Designing a minibinder against a PX domain

The chemical problem at this site was to cover an exposed hydrophobic patch while accommodating the charges around it. The target, a PX domain-containing protein from Bilateria, presented aromatic and aliphatic side chains on its strands, flanked by polar loops and a helical stretch bearing both positive and negative charge. The binder was an 88-residue minibinder. All structures and binding effects described here were inferred by computation, and none was observed experimentally.

Target sequence: MATKAKQDKIWFFDVTDPQLHPNGFTIYRVTCKVFMINSPESLTETVVWKRYNDFKQLFKAMFSLHRALHRRDKFPEFAKPKVFGIFEESVIEERRQSALRLLRFISEQPHLSNSNVLRKFLEVVLYF

Starting binder sequence: EKEKEKEKERDKEEIKILLRELRELLKKKELDIDEIVKVIRKILKYAKSQDAERAGKYQSFLDDFVKGGDEAGIVRFGKALIREYDPQ

Predicted structure:
Amino acid sequence: MATKAKQDKIWFFDVTDPQLHPNGFTIYRVTCKVFMINSPESLTETVVWKRYNDFKQLFKAMFSLHRALHRRDKFPEFAKPKVFGIFEESVIEERRQSALRLLRFISEQPHLSNSNVLRKFLEVVLYF
Amino acid sequence: EKEKEKEKERDKEEIKILLRELRELLKKKELDIDEIVKVIRKILKYAKSQDAERAGKYQSFLDDFVKGGDEAGIVRFGKALIREYDPQ
């Protein structure tokens, strides 16, 4: 008999393909795969498109949740807001890396990965 | 038929040996990610005789983590495989 009732849940995240949205902001493709290790046929794949502000809101909500549970794990830094130069390749790449770093951190923390905050973030939003 | 059963049993023993190696690699203070990936790939190679479809899916997940440079994901995946194949 296993002492743990839970099955290991494995998350994979990627943030790719920055594109300019007609309304003047960059959107990024977020790919999420999740499966139970003992049931790899349970694999689900979600693709959503998100912008910097979406990632910033995710960061704020997850930071709040993480701190409310008195966790000691270092929370990653997130790319700071910018007024100018938001279409520079270096800013787009910095934001992509920040988003990826945040999502990977979430994937390692069950209290974050199992949260309604992540679930809502991964809900499909049609930009195209 | 008896040859296939002997091959499966031999592969099962190889997996046990490799899981022990993987466990030792994961205990080190400085993790050798390349060696961890190598050992996981060997485990999955032998796991094909046990369940080819499952082994193939695990290989696909490992490939995703490796391609993305997700070292923490590789480590978590390795630990989960140990628990799945050898729950002690």

Each mutant was made from, and compared with, the baseline, meaning the best design up to that point. Mutations always refer to the binder.

F61W/D64V/A80M altered the binder's third and fourth helices. F61 had rested against target F35 and L43, D64 had touched target F12 and formed a salt bridge with K33, and A80 had met target I37. The mutant was predicted to diminish binding sharply. No reliable complex emerged, so crowding by the larger side chains remained only a possibility.

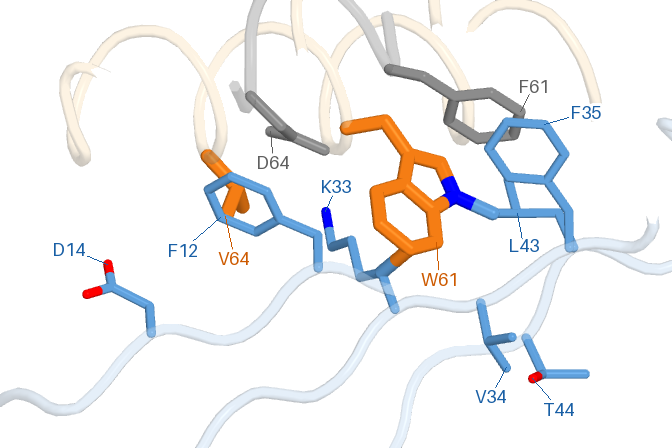
F61W and D64V near target F12, K33, F35 and L43, with old side chains in gray, new ones in orange and target residues in blue. Each close-up shows one of several predicted models, with close polar atoms joined by dashes; the description keeps to bonds found in a majority of the models.

D64V was then tested alone, replacing the aspartate that paired with target K33 and lay against F12. Predicted binding was essentially unchanged, and the baseline stayed. Valine kept the F12 contact without the salt bridge, suggesting that the charge pair was dispensable and that D64V alone did not explain the preceding loss.

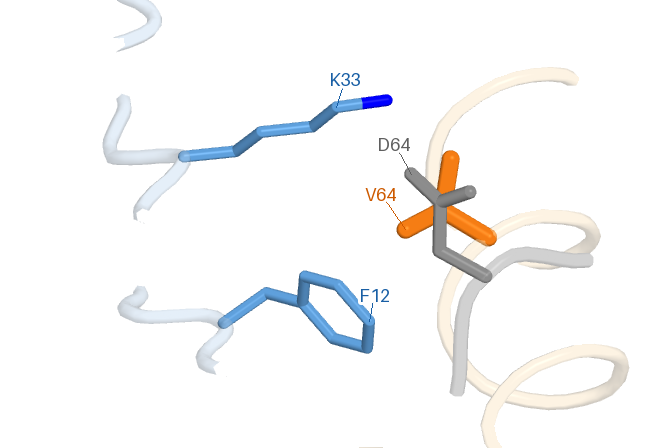
D64V beside target F12 and K33.

F61T/F65M/D70S replaced the rings facing target F35 and L43 (F61) and target I10 and F12 (F65), along with the loop aspartate paired with target R104. A large drop in binding was predicted, with no dependable placement of the binder. Removing both aromatic rings plausibly left the hydrophobic strands poorly covered.

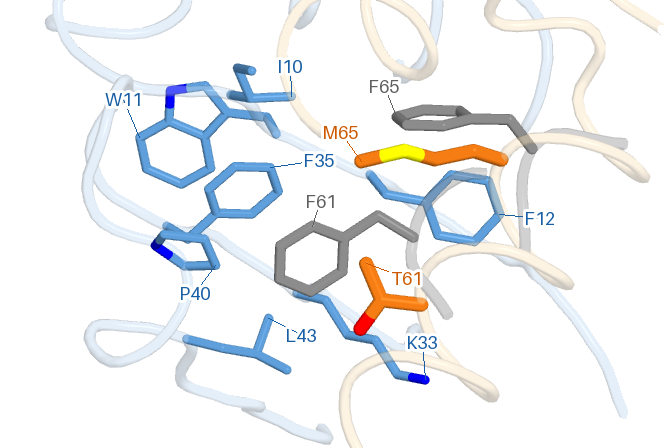
F65M and F61T near target I10, F12, F35 and L43.

F61I/A72L changed the ring over target F35 and L43 and a fourth-helix alanine that only grazed target E108. This pair was predicted to diminish binding. L72 reached E108, while I61 retained F35 but lost L43. The shorter, branched side chain may have spanned the patch less well.

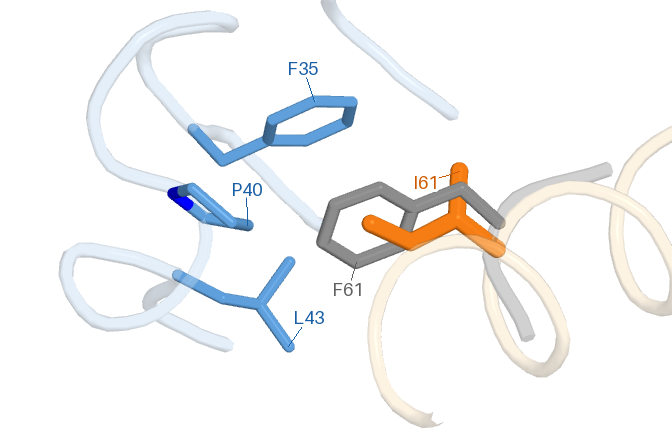
F61I near target F35, P40 and L43.

In Y58W/D64G, the original third-helix tyrosine had touched target I37 and P40 and hydrogen-bonded to the I37 backbone, while D64 had engaged target F12 and K33. Modelled binding diminished. W58 kept the hydrogen bond and traded P40 for F35, but G64 scarcely reached F12. Since valine had been tolerated there, lost packing or glycine's weak helix preference seemed likelier causes than lost charge, though W58 could also have contributed.

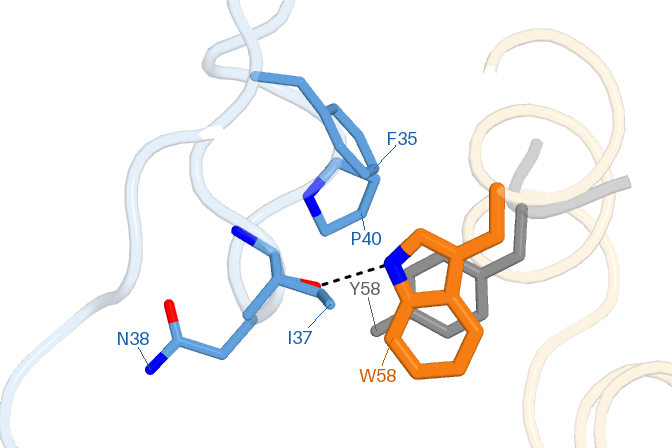
Y58W near target F35, I37, N38 and P40.

F61M/G68D replaced the phenylalanine against target F35 and L43 and a glycine whose backbone hydrogen-bonded to target R104. The combination was predicted to diminish binding greatly, and the complex could not be modelled with confidence. Any attraction between aspartate and R104 was apparently insufficient to offset the other effects.

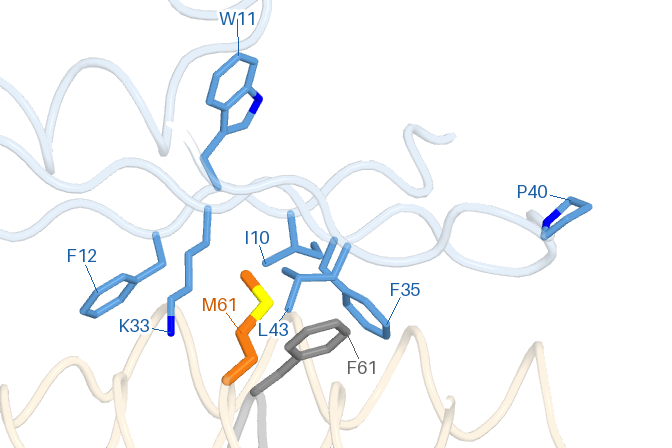
F61M among target I10, F12, F35 and L43.

G69Q/D70W/R83E changed a loop glycine that brushed target R104, the aspartate paired with R104 but close to the like-charged target E108, and an arginine paired with target D8. These mutations were predicted to diminish binding. W70 spread over target F12, R104 and S107, Q69 remained marginal, and E83 had no lasting partner. Losing both salt bridges may have outweighed the added packing.

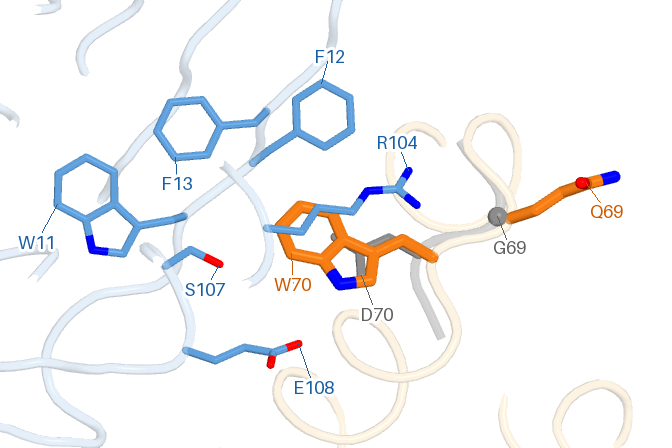
D70W and G69Q near target F12, R104, S107 and E108.

F61L/D70K/F77L altered the contacts of F61 with target F35 and L43, D70 with target R104, and F77 with target F35 and I37. Binding was predicted to fall steeply. No trustworthy arrangement was found, although a lysine near positive R104 and another loss of the F61 ring were both plausible liabilities.

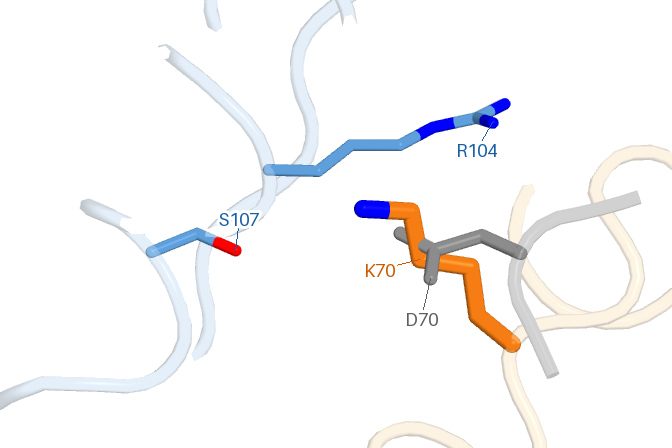
D70K beside target R104 and S107.

D51S/D70Y replaced a loop aspartate with no persistent target contact and the aspartate between target R104 and E108. The mutant was predicted to boost binding and became the baseline. S51 still had no steady partner, whereas Y70 lay against R104 and hydrogen-bonded to its backbone, to S107 and to E108. Binder F61 also reached target I10 and F12. Tyrosine probably relieved repulsion from E108 while supplying a ring and a hydroxyl, though its effect was not separated from that of D51S.

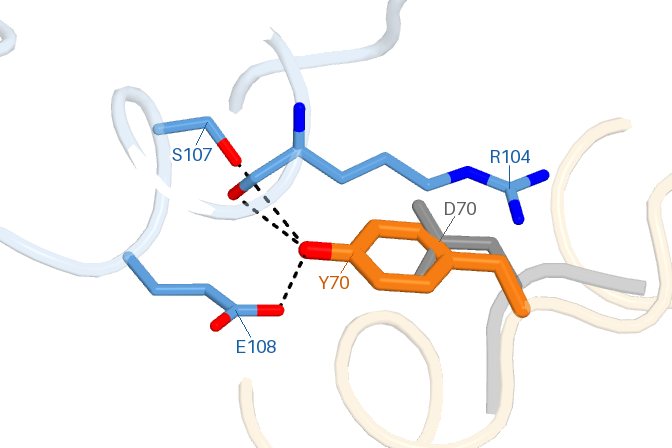
D70Y beside target R104, S107 and E108.

R76M replaced a fourth-helix arginine that, in this baseline, hydrogen-bonded to the target S107 backbone and touched E108. The prediction was for greatly diminished binding. Methionine kept the E108 contact but lost the hydrogen bond, and binder Y58 and F77 lost target I37. The arginine may have helped hold the binder's orientation in this background.

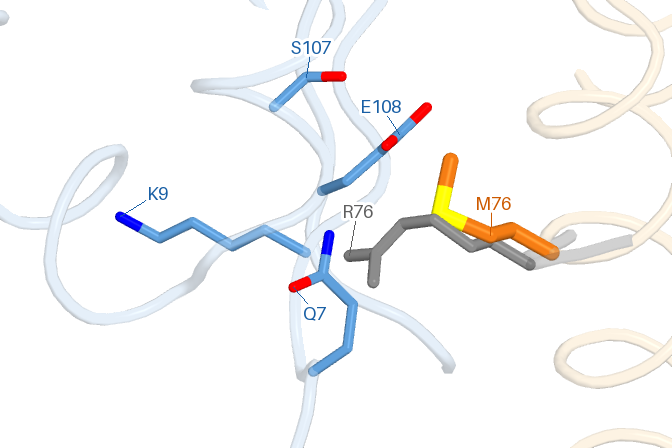
R76M near target K9, S107 and E108.

G68S/A72Q/R76M combined that same substitution of the arginine at target S107 and E108 with changes to G68, bonded through its backbone to target R104, and A72, at the fringe of E108. Together they were predicted to boost binding, and all were carried forward. S68 hydrogen-bonded to R104, while Q72 and M76 both lay against E108. The new polar side chains apparently compensated for the arginine, although neither could be credited individually.

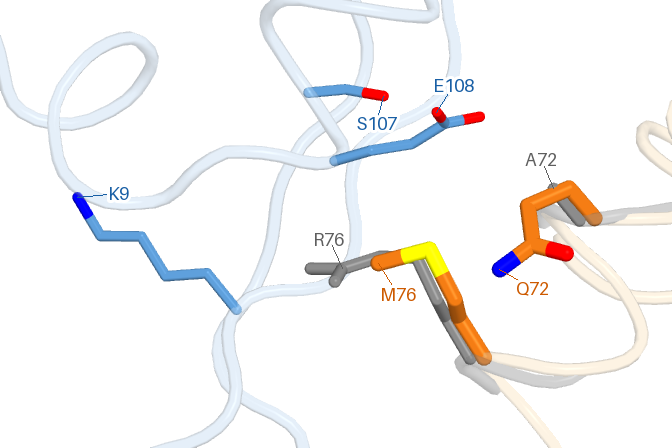
R76M and A72Q near target K9, S107 and E108.

M76L exchanged the methionine against target E108 for a branched side chain. It was predicted to leave binding about the same, and methionine was retained. Leucine also touched E108, suggesting that either could provide this packing in the new background.

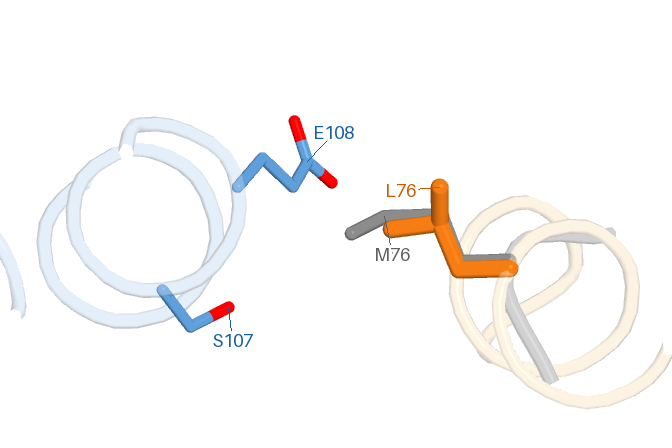
M76L beside target S107 and E108.

F77L, this time alone, shortened a fourth-helix residue that now touched target I10 and I37. A boost in binding was predicted, making this the baseline. L77 kept only I10. Binder R54 gave up its hydrogen bond to the target N38 backbone, bonded instead to the backbones of M36 and S39, and settled against F35, while binder Y58 lost its bond to I37. The smaller side chain may have let the helices seat more favorably.

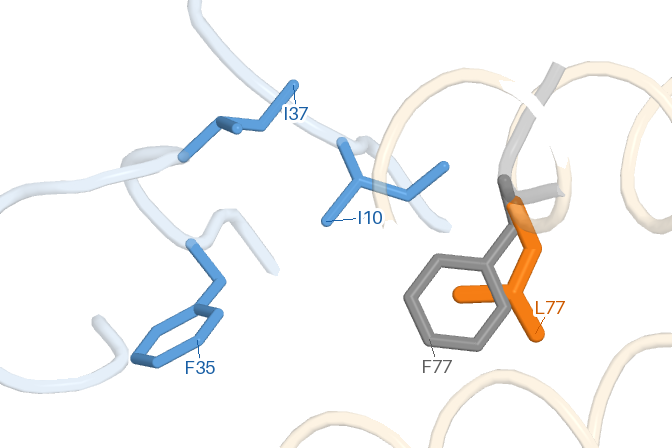
F77L near target I10, F35 and I37.

L77V/A80E shortened the leucine on target I10 and put a charge in place of the alanine facing target I37. This was predicted to diminish binding severely. V77 no longer held a target contact, E80 sat against I10 and I37, and binder R54 lost its bonds to M36 and S39. Valine was probably too short, and a carboxylate ill suited to those isoleucines.

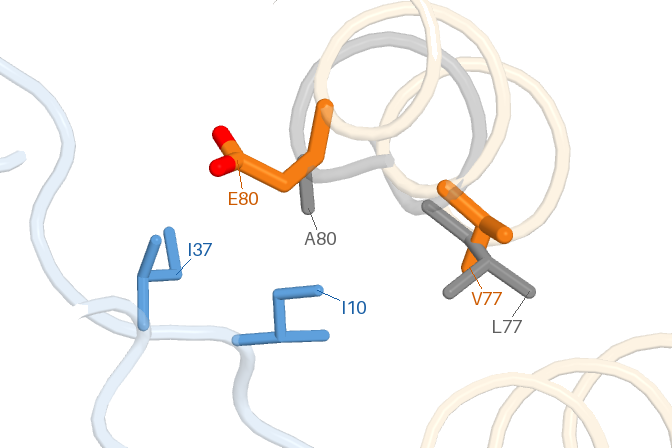
A80E and L77V near target I10 and I37.

E71D shortened a fourth-helix glutamate that had no stable target partner. Computed binding hardly moved, so the baseline was kept. Aspartate likewise stayed out of contact, as expected for a conservative change away from the interface.

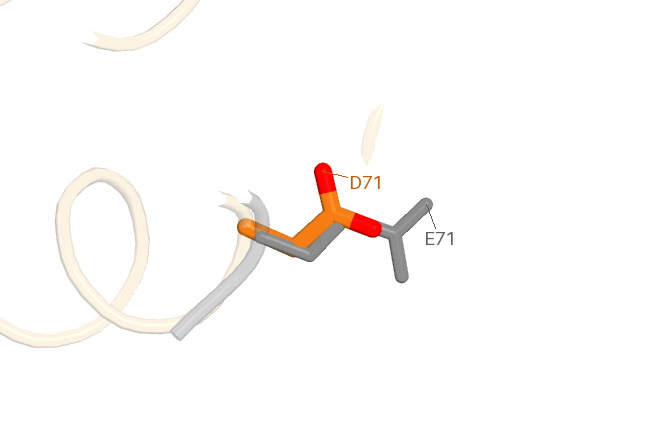
E71D, with no target residue close enough to be drawn.

D64E/F65A/S68A changed the third-helix residues that engaged target F12 and K33, I10 and F12, and R104, respectively. The mutant was predicted to diminish binding drastically and gave no credible complex. The alanines removed a hydrophobic ring and a hydrogen-bonding hydroxyl, either of which could have mattered.

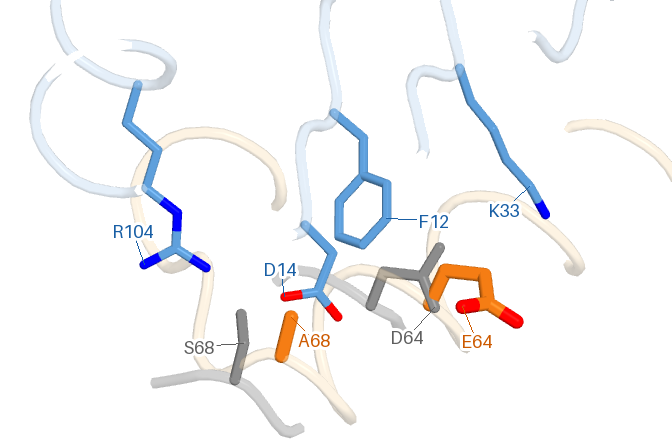
D64E and S68A near target F12, K33 and R104.

S68R/M76V/L77V replaced the serine bonded to target R104, the methionine on target E108 and the leucine on target I10. Predicted binding diminished greatly, and the binder's position was left uncertain. Arginine may have repelled R104, while the valines offered less reach and lower helix propensity.

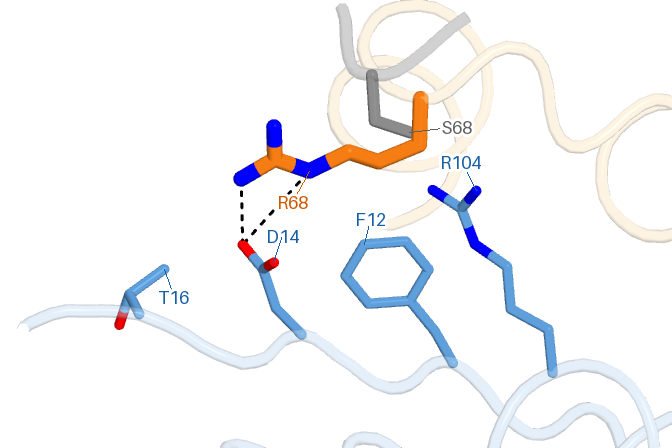
S68R near target F12, D14 and R104.

Q72L/R83N altered the glutamine against target E108 and an arginine that now bonded to the target Q7 backbone and touched I37. A large loss of binding was predicted. The binder shifted, L72 lost steady contact, and N83 bonded to target N38 and the I37 backbone. Binder R54 let go of F35, M36 and S39, suggesting that the new hydrogen bonds came at the cost of a better overall fit.

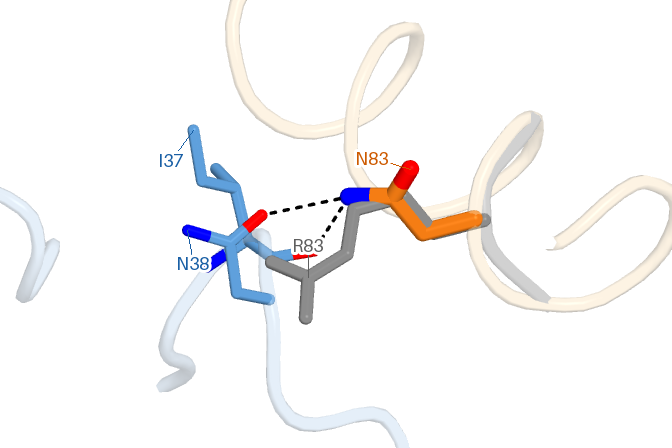
R83N near target I37 and N38, with the old binder superposed on the mutant's pose.

F61W/A80W enlarged the alanine at target I37 and the phenylalanine now surrounded by target I10, W11, F12, K33, V34, F35 and L43. The pair was predicted to diminish binding strongly. No convincing complex formed in the model, perhaps because the indole rings exceeded the available space.

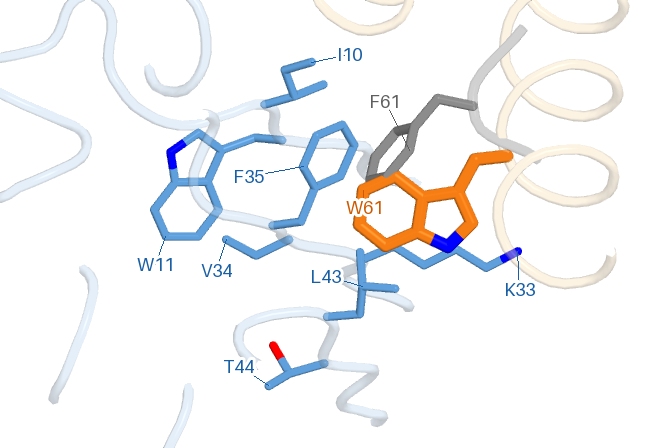
F61W among target I10, W11, K33, F35 and L43.

The best design overall carried D51S/G68S/D70Y/A72Q/R76M/F77L. It was predicted to bind far better than the starting design, with a confidently modelled interface.

Final binder sequence: EKEKEKEKERDKEEIKILLRELRELLKKKELDIDEIVKVIRKILKYAKSQSAERAGKYQSFLDDFVKSGYEQGIVMLGKALIREYDPQ

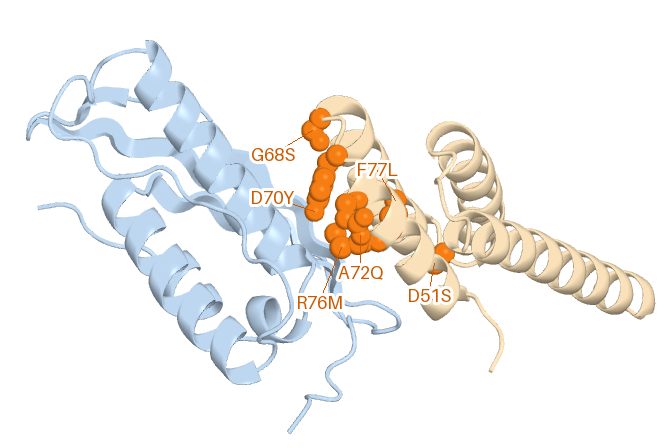
The final complex, with the target in pale blue, the binder in pale orange and side chains that differ from the start as orange spheres.

The predictions favored a hydrophobic center over target I10, F12 and F35, with phenylalanine at binder positions 61 and 65, leucine at 77 and a small residue at 80. Every mutant replacing F61 or F65 fared worse, although each also carried other mutations. Binder Y58 covered target F35, and R54 bonded to the adjacent backbone. Position 64 accepted aspartate or valine against target F12, so its salt bridge appeared optional.

Around target R104 and E108, the predictions favored neutral polar side chains on the binder: serine at 68, tyrosine at 70 and glutamine at 72. Methionine or leucine suited 76 with that set in place, and arginine was retained at 83. They argued against removing R76 without compensation and, less certainly because the mutations came in groups, against positive charge beside target R104, valine at 77, and bulk or charge at 80.